The target was bacterial holo-[acyl-carrier-protein] synthase, which attaches a phosphopantetheine arm to acyl carrier protein. The site spanned several strands and the neighbouring helices and loops. All structures and binding outcomes here were computed predictions, and none was measured experimentally.

Target sequence: MIIGIGNDIFEVTRMKRELERDGESLKRQLFTPREIVYCESKRYPERHFAARFAAKEALLKALSTGLTTEMSWHEVEIQNKQNGQPFFMLSGKILETANRLGANKLFLSLSHTEEWASANVILES

Starting binder, a 120-residue nanobody: QVQLVETGGGLVQAGGSLRLSCAASGNVDGIVQMGWFRQAPGKQRELVAAIFFDGFTYYADSVKGRFTISRDNTKGSVYLQMNSLKPEDTAVYYCAAEVLLVDGGVKFYWGRGTQVTVSS

Structure prediction before any mutation:
């Protein structure tokens, strides 16, 4: 049974500007060390950062919550299989929230162009 | 399908140690992380520690320096070494596994739990 759906679109050039303006502080706030290593290994890191941020926003929408004071962006981590397929690794209060709502299966789809990143999230019981 | 079986729970005095084990069986090739959650009476289930496929570990602040998670390199088995136990560590401890699905999603599997009781 689908119990939540979330979607988010984020402008790649906005991600690039924000990371350049705020340097490493924003990057470390929004992304885990493993996510940073992954994105920076790519030809166009800003596209991958934007996609990951869109994924995190889409997840919160699917959970029908915002980022509360007890939550951290690091509790949502996007990783990739060898074939490039993305998936969520959840921890902390965000994982506890998903468990309380009965979200036992999580599906993530990512896409990006030069200008836009998109994420779609489905939560199933 | 993945099945998880916890062992090693019991009664221990404060300051003591316990080692929990979790054996995974079934289609274990898709496991990307395993971990331990705990639930005390009247509280929500909380993440205690996790170990990822690449060996990276994660610990809740309340257990850092006292608990160690490890994995058997020949099996889908995970261990939680719990040292310097406190009464507030009393809970049912659950093994959990995050498993990649063929269709690109992830699914969480849970064991039945093992009771840990720490007396004063």
């Amino acid at each position: 049974m689908i119990i939540g759906i979330g979607n988010d679109i984020f402008e790649v050039t906005r991600m690039k500007r924000e990371l350049e303006r705020d340097g490493e502080s924003l990057k470390r706030q929004l992304f885990t060390p493993r996510e940073i290593v992954y994105c920076e290994s790519k030809r166009y890191p800003e596209r991958h950062f934007a996609a990951r941020f869109a994924a995190k926003e889409a997840l919160l929408k699917a959970l029908s919550t915002g980022l509360t004071t007890e939550m951290s962006w690091h509790e949502v981590e996007i990783q990739n299989k060898q074939n490039g397929q993305p998936f969520f690794m959840l921890s902390g209060k965000i994982l506890e929230t998903a468990n309380r709502l009965g979200a036992n299966k999580l599906f993530l789809s990512l896409s990006h162009t030069e200008e836009w990143a998109s994420a779609n999230v489905i939560l199933e019981s | 399908q993945v099945q998880l079986v916890e062992t090693g729970g019991g009664l221990v005095q404060a300051g003591g140690s316990l080692r929990l084990s979790c054996a995974a069986s079934g289609n274990v090739d898709g496991i990307v992380q395993m971990g331990w959650f705990r639930q005390a009476p009247g509280k929500q289930r909380e993440l205690v520690a996790a170990i990822f496929f690449d060996g990276f570990t994660y610990y809740a602040d309340s257990v850092k320096g006292r608990f160690t998670i490890s994995r058997d390199n020949t099996k889908g088995s995970v261990y939680l070494q719990m040292n310097s136990l406190k009464p507030e560590d009393t809970a049912v401890y659950y093994c959990a596994a995050e498993v990649l699905l063929v269709d690109g999603g992830v699914k969480f599997y849970w064991g039945r739990g093992t009771q840990v009781t720490v007396s004063s």

Numbering runs sequentially along each chain, not by an antibody scheme. Residues belong to the binder unless marked as the target's.

## Design 1: G104D

G104 in CDR3 only grazed target Q85, P86 and F87. With G104D, predicted binding stayed about level, and the start remained the working design. The aspartate rested against target F107, an added contact with no evident benefit.

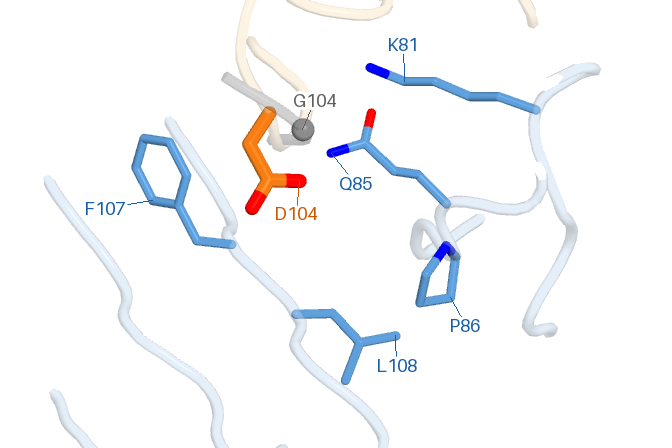
G104D near target Q85, P86 and F107, with the old side chain gray, the new one orange and target residues blue. The close-ups each come from a single predicted structure, whose polar contacts are dashed; a bond that most other predictions lack is treated as absent in the text.

## Design 2: V32A+F52Y+F108L

V32 in CDR1 touched target F87 and M89, and F52 in CDR2 touched target R34 and M89. F108 in CDR3 lay against target L95 and L106, with a backbone hydrogen bond to target N104. Here the edits lowered predicted binding and were dropped. No reliable complex emerged. Shrinking two hydrophobic side chains may have cost packing, but no edit was isolated.

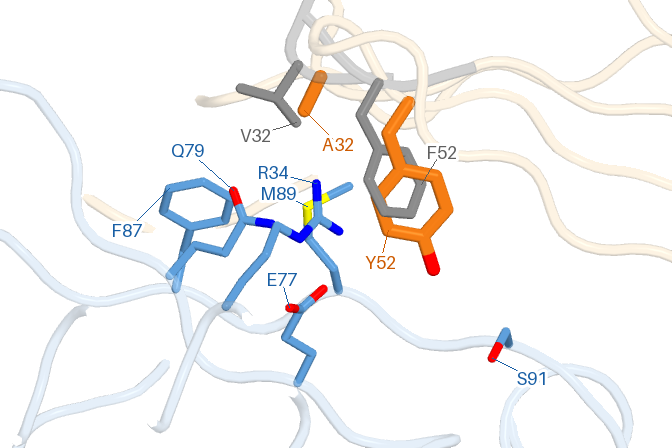
V32A+F52Y near target R34, F87 and M89.

## Design 3: F56S

F56 in CDR2 leaned on target R34. The binder carrying F56S far outperformed the working design in predicted binding and replaced it. Serine hydrogen-bonded to target R34, while F53 gained contact with target Q79 and M89, and framework L47 with target E96. A small polar group probably suited the arginine and let CDR2 settle closer.

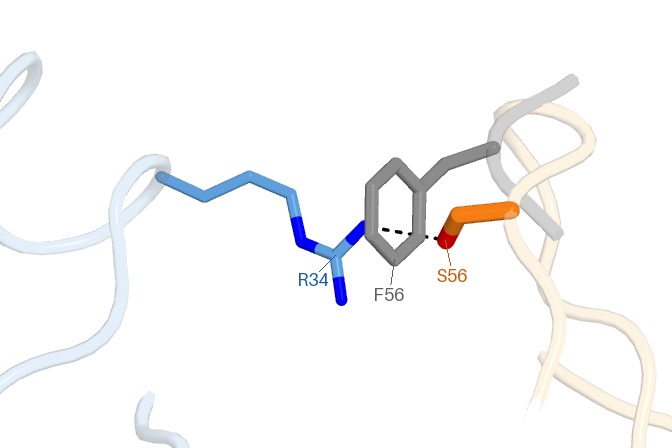
F56S beside target R34.

## Design 4: S56F+V102Y+D103L

S56 hydrogen-bonded to target R34, while in CDR3, V102 skimmed target K81 and D103 target F107. The combination weakened the modelled interaction and was not kept. Y102 and L103 made backbone hydrogen bonds to target K81 and Q85 respectively, but F56 merely lay against the arginine, and F53 lost its new contacts. Undoing the serine edit plausibly contributed.

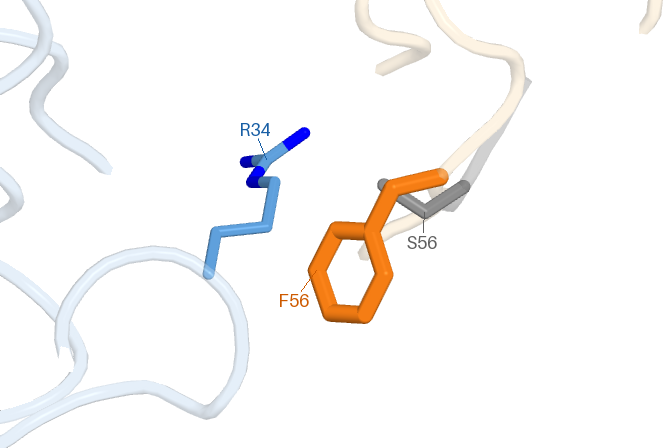
S56F beside target R34.

## Design 5: D103G+G104P

D103 made glancing contact with target F107, as did G104 with target K81, Q85, P86 and F87. Relative to the working design, the pair made the predicted interaction stronger, and both were carried forward. G103 formed a backbone hydrogen bond to target K81, while P104 only brushed target Q85 and F107. Flexible glycine beside rigid proline may have favored a useful turn.

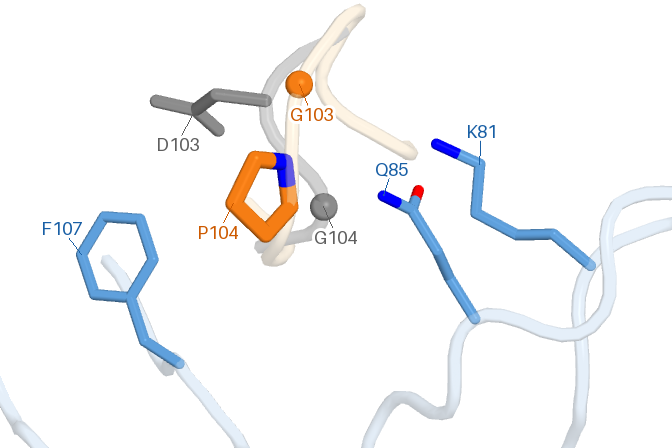
D103G+G104P near target K81, Q85 and F107.

## Design 6: V102L+V106F

V102 scarcely reached target K81. V106, also in CDR3, sat against target F87 and L106, pairing backbones with the latter. These edits greatly weakened the computed association, so the working design stood. The binder could not be placed confidently, but phenylalanine may have been too bulky beside the target strand.

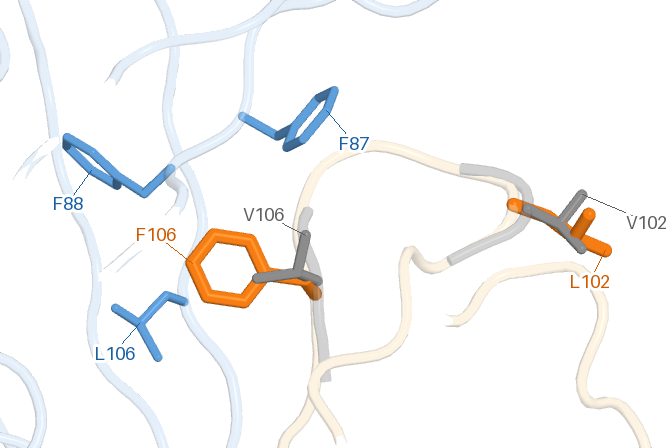
V102L+V106F with target F87, F88 and L106.

## Design 7: G105A

G105 in CDR3 lightly touched target L106 and F107. With G105A, predicted binding went down sharply, and glycine stayed. Alanine met target F107, L101 shifted from that ring to target K105, and P104 gained a backbone hydrogen bond with target L108. Despite the new contacts, one added methyl seemingly rearranged the loop unfavorably.

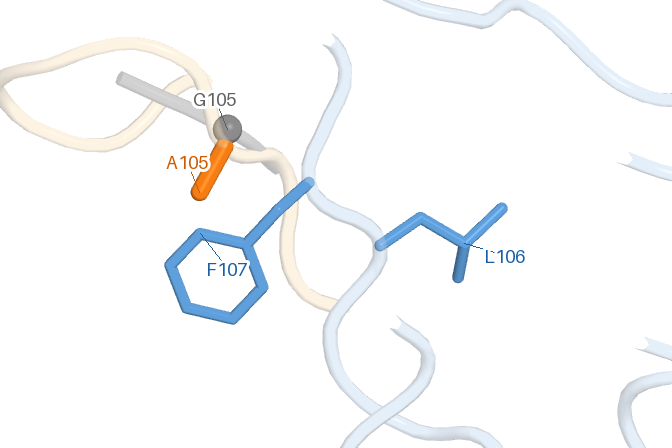
G105A beside target L106 and F107.

## Design 8: V106Y

V106 contacted target F87 and L106 at the backbone pairing. Here V106Y lowered predicted binding steeply and was discarded. No dependable pose resulted, but this lone edit supported the idea that an aromatic ring did not fit.

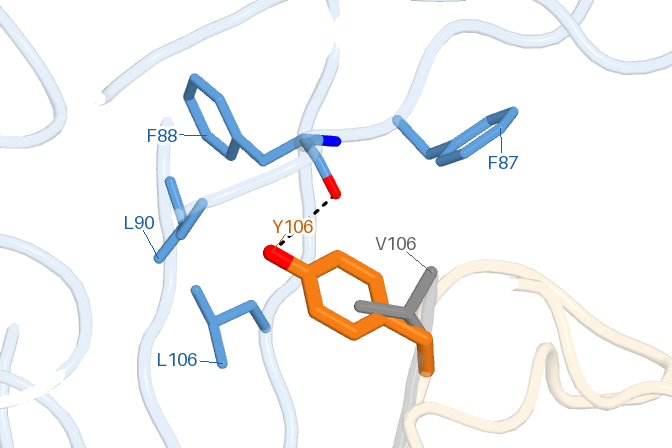
V106Y among target F87, F88, L90 and L106.

## Design 9: Y58D+P104I+V106S

Y58 in CDR2 covered target G92, P104 grazed target Q85 and F107, and V106 touched target F87 and L106. This binder fell far short of the working design in predicted binding and was set aside. D58 hydrogen-bonded to the backbone of target G92, and I104 met target F107. S106 kept the backbone pairing without valine's packing, and L47 lost contact with target S91. Losing the tyrosine ring or proline's rigidity could have mattered, but the effects were not separated.

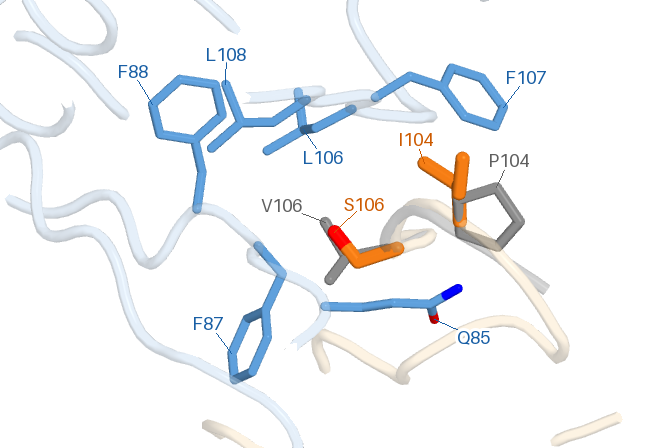
P104I+V106S near target F87, L106 and F107.

## Design 10: F53H

F53 in CDR2 rested on target Q79 and M89. F53H weakened the predicted interaction and was not adopted. Histidine hardly reached either residue, suggesting that a smaller, more polar ring covered this patch less well.

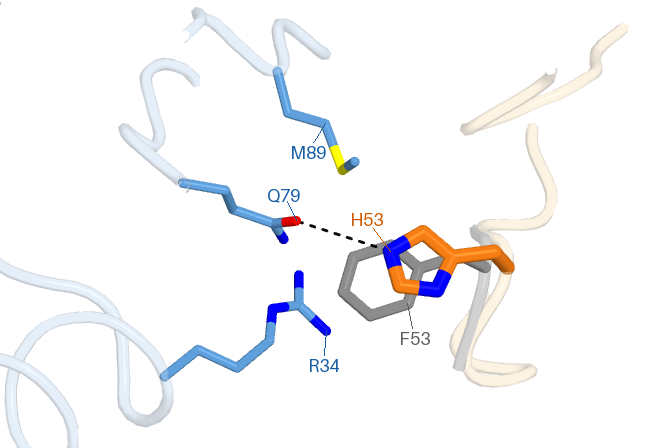
F53H near target R34, Q79 and M89.

## Design 11: E98Y+V106S+K107R

In CDR3, E98 skimmed target F87 through L90, V106 touched target F87 and L106, and K107 lay along target K105. Relative to the working design, the trio made the modelled interaction stronger, and all three were kept.

Y98 lay against target F88 and M89 and hydrogen-bonded to the former's backbone. S106 retained the backbone pairing, and R107 stayed against target K105 despite their like charges. Q33 gained contact with target M89 and F37 with target N99, while R45 made a backbone hydrogen bond to target R100. V32, L47 and F53 lost target F87, S91 and Q79 respectively. Tyrosine plausibly filled space that glutamate had left unused, though it was never tested alone.

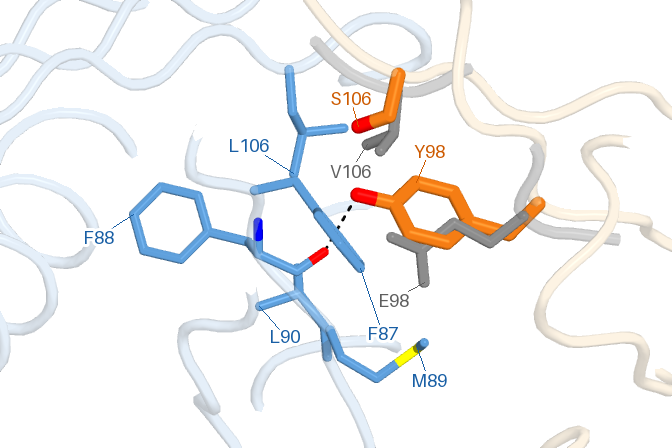
E98Y+V106S near target F88, M89 and L106.

## Design 12: V32W+Y58I+L100V

V32 touched target M89, Y58 covered target G92, and L100 in CDR3 met target K81 and F87. The edits greatly weakened the predicted association, leaving the working design unchanged. Without a trustworthy pose, crowding by tryptophan could not be distinguished from lost packing at the other positions.

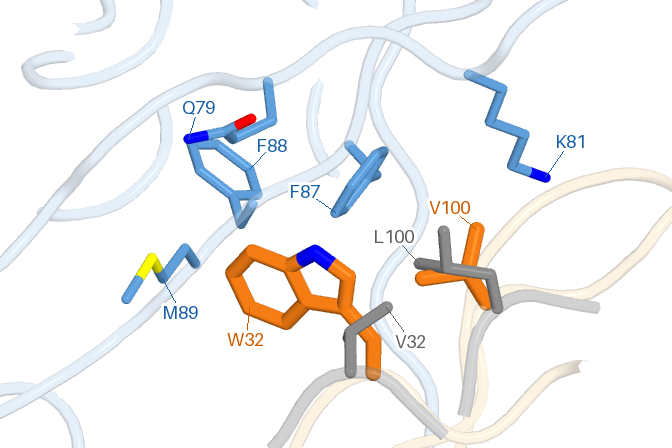
V32W+L100V near target K81, F87 and M89.

## Design 13: S106L

S106 held target L106 through a backbone hydrogen bond. With S106L, predicted binding dropped a long way, so serine remained. Leucine kept that bond and reached target F87, and Q44 hydrogen-bonded to target R100. However, the backbone bonds from R45 to target R100 and from G105 to target K81 disappeared, as did F52's contact with target S91. The larger side chain probably displaced other parts of the interface.

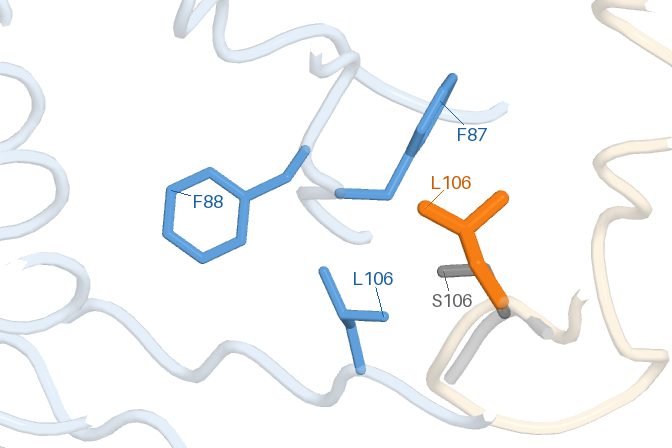
S106L beside target F87, F88 and L106.

## Design 14: F52I+G105M+S106Y

F52 lay against target M89 and S91, while G105 and S106 made backbone hydrogen bonds to target K81 and L106 respectively. Here the edits lowered predicted binding severely and were dropped. The complex was too uncertain to read, but the result echoed earlier losses from added bulk at positions 105 and 106.

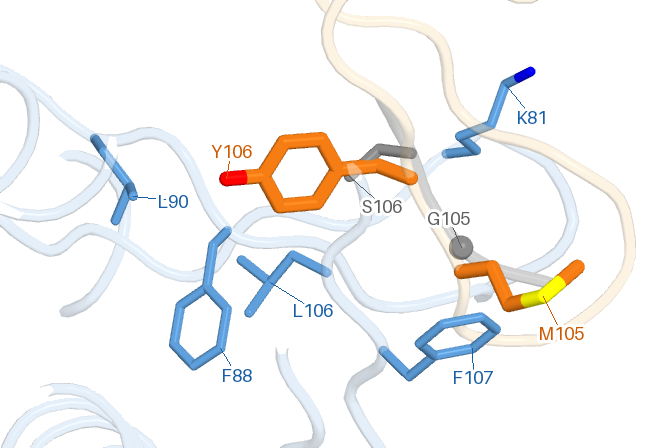
G105M+S106Y near target K81, L106 and F107.

## Design 15: L101R

L101 in CDR3 made a backbone hydrogen bond to target K81. The binder carrying L101R greatly underperformed the working design in predicted binding and was not kept. The bond persisted, so the contacts did not explain the loss. Repulsion between arginine and the target lysine was one possibility.

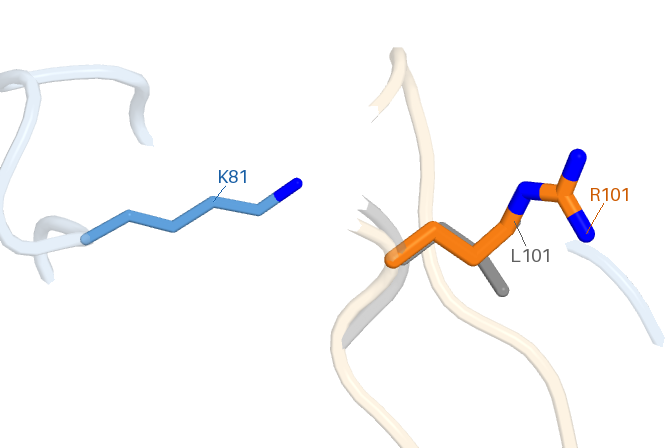
L101R beside target K81.

## The final design and what the predictions favored

Design 11 was best overall, carrying F56S+E98Y+D103G+G104P+V106S+K107R. Its predicted binding was far better than the start's, and its interface was confidently modelled.

Final sequence: QVQLVETGGGLVQAGGSLRLSCAASGNVDGIVQMGWFRQAPGKQRELVAAIFFDGSTYYADSVKGRFTISRDNTKGSVYLQMNSLKPEDTAVYYCAAYVLLVGPGSRFYWGRGTQVTVSS

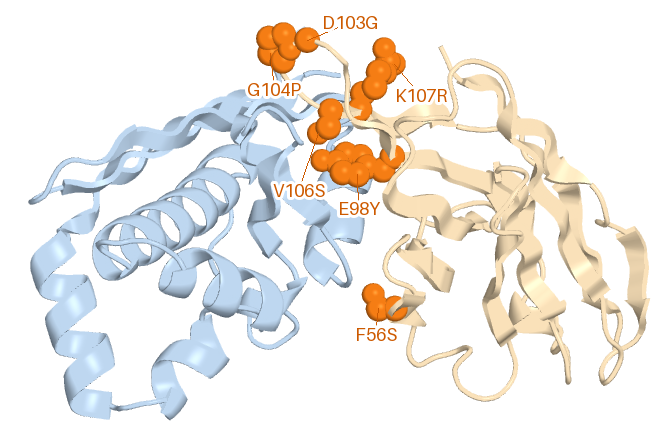
The final complex, with the target pale blue, the binder pale orange and side chains that differ from the start as orange spheres.

The predictions favored a CDR3 held by backbone hydrogen bonds: S106 and F108 paired with target L106 and N104, while L101, G103 and G105 bonded to target K81. The preferred loop had glycine and proline at 103 and 104, glycine at 105, and a small residue such as serine or valine at 106.

Around it, they favored hydrophobic or aromatic cover: V32, F52 and Y98 on target M89, L100 on target F87, Y58 on target G92, and F108 with framework F37 and L47 on target L95. Phenylalanine was preferred to histidine at 53. Near target R34, the best arrangement combined a salt bridge from D54 with a small polar residue at 56.

The changes to avoid, on these predictions, were enlarging G105, placing leucine or an aromatic residue at 106, introducing arginine at 101, and restoring phenylalanine at 56.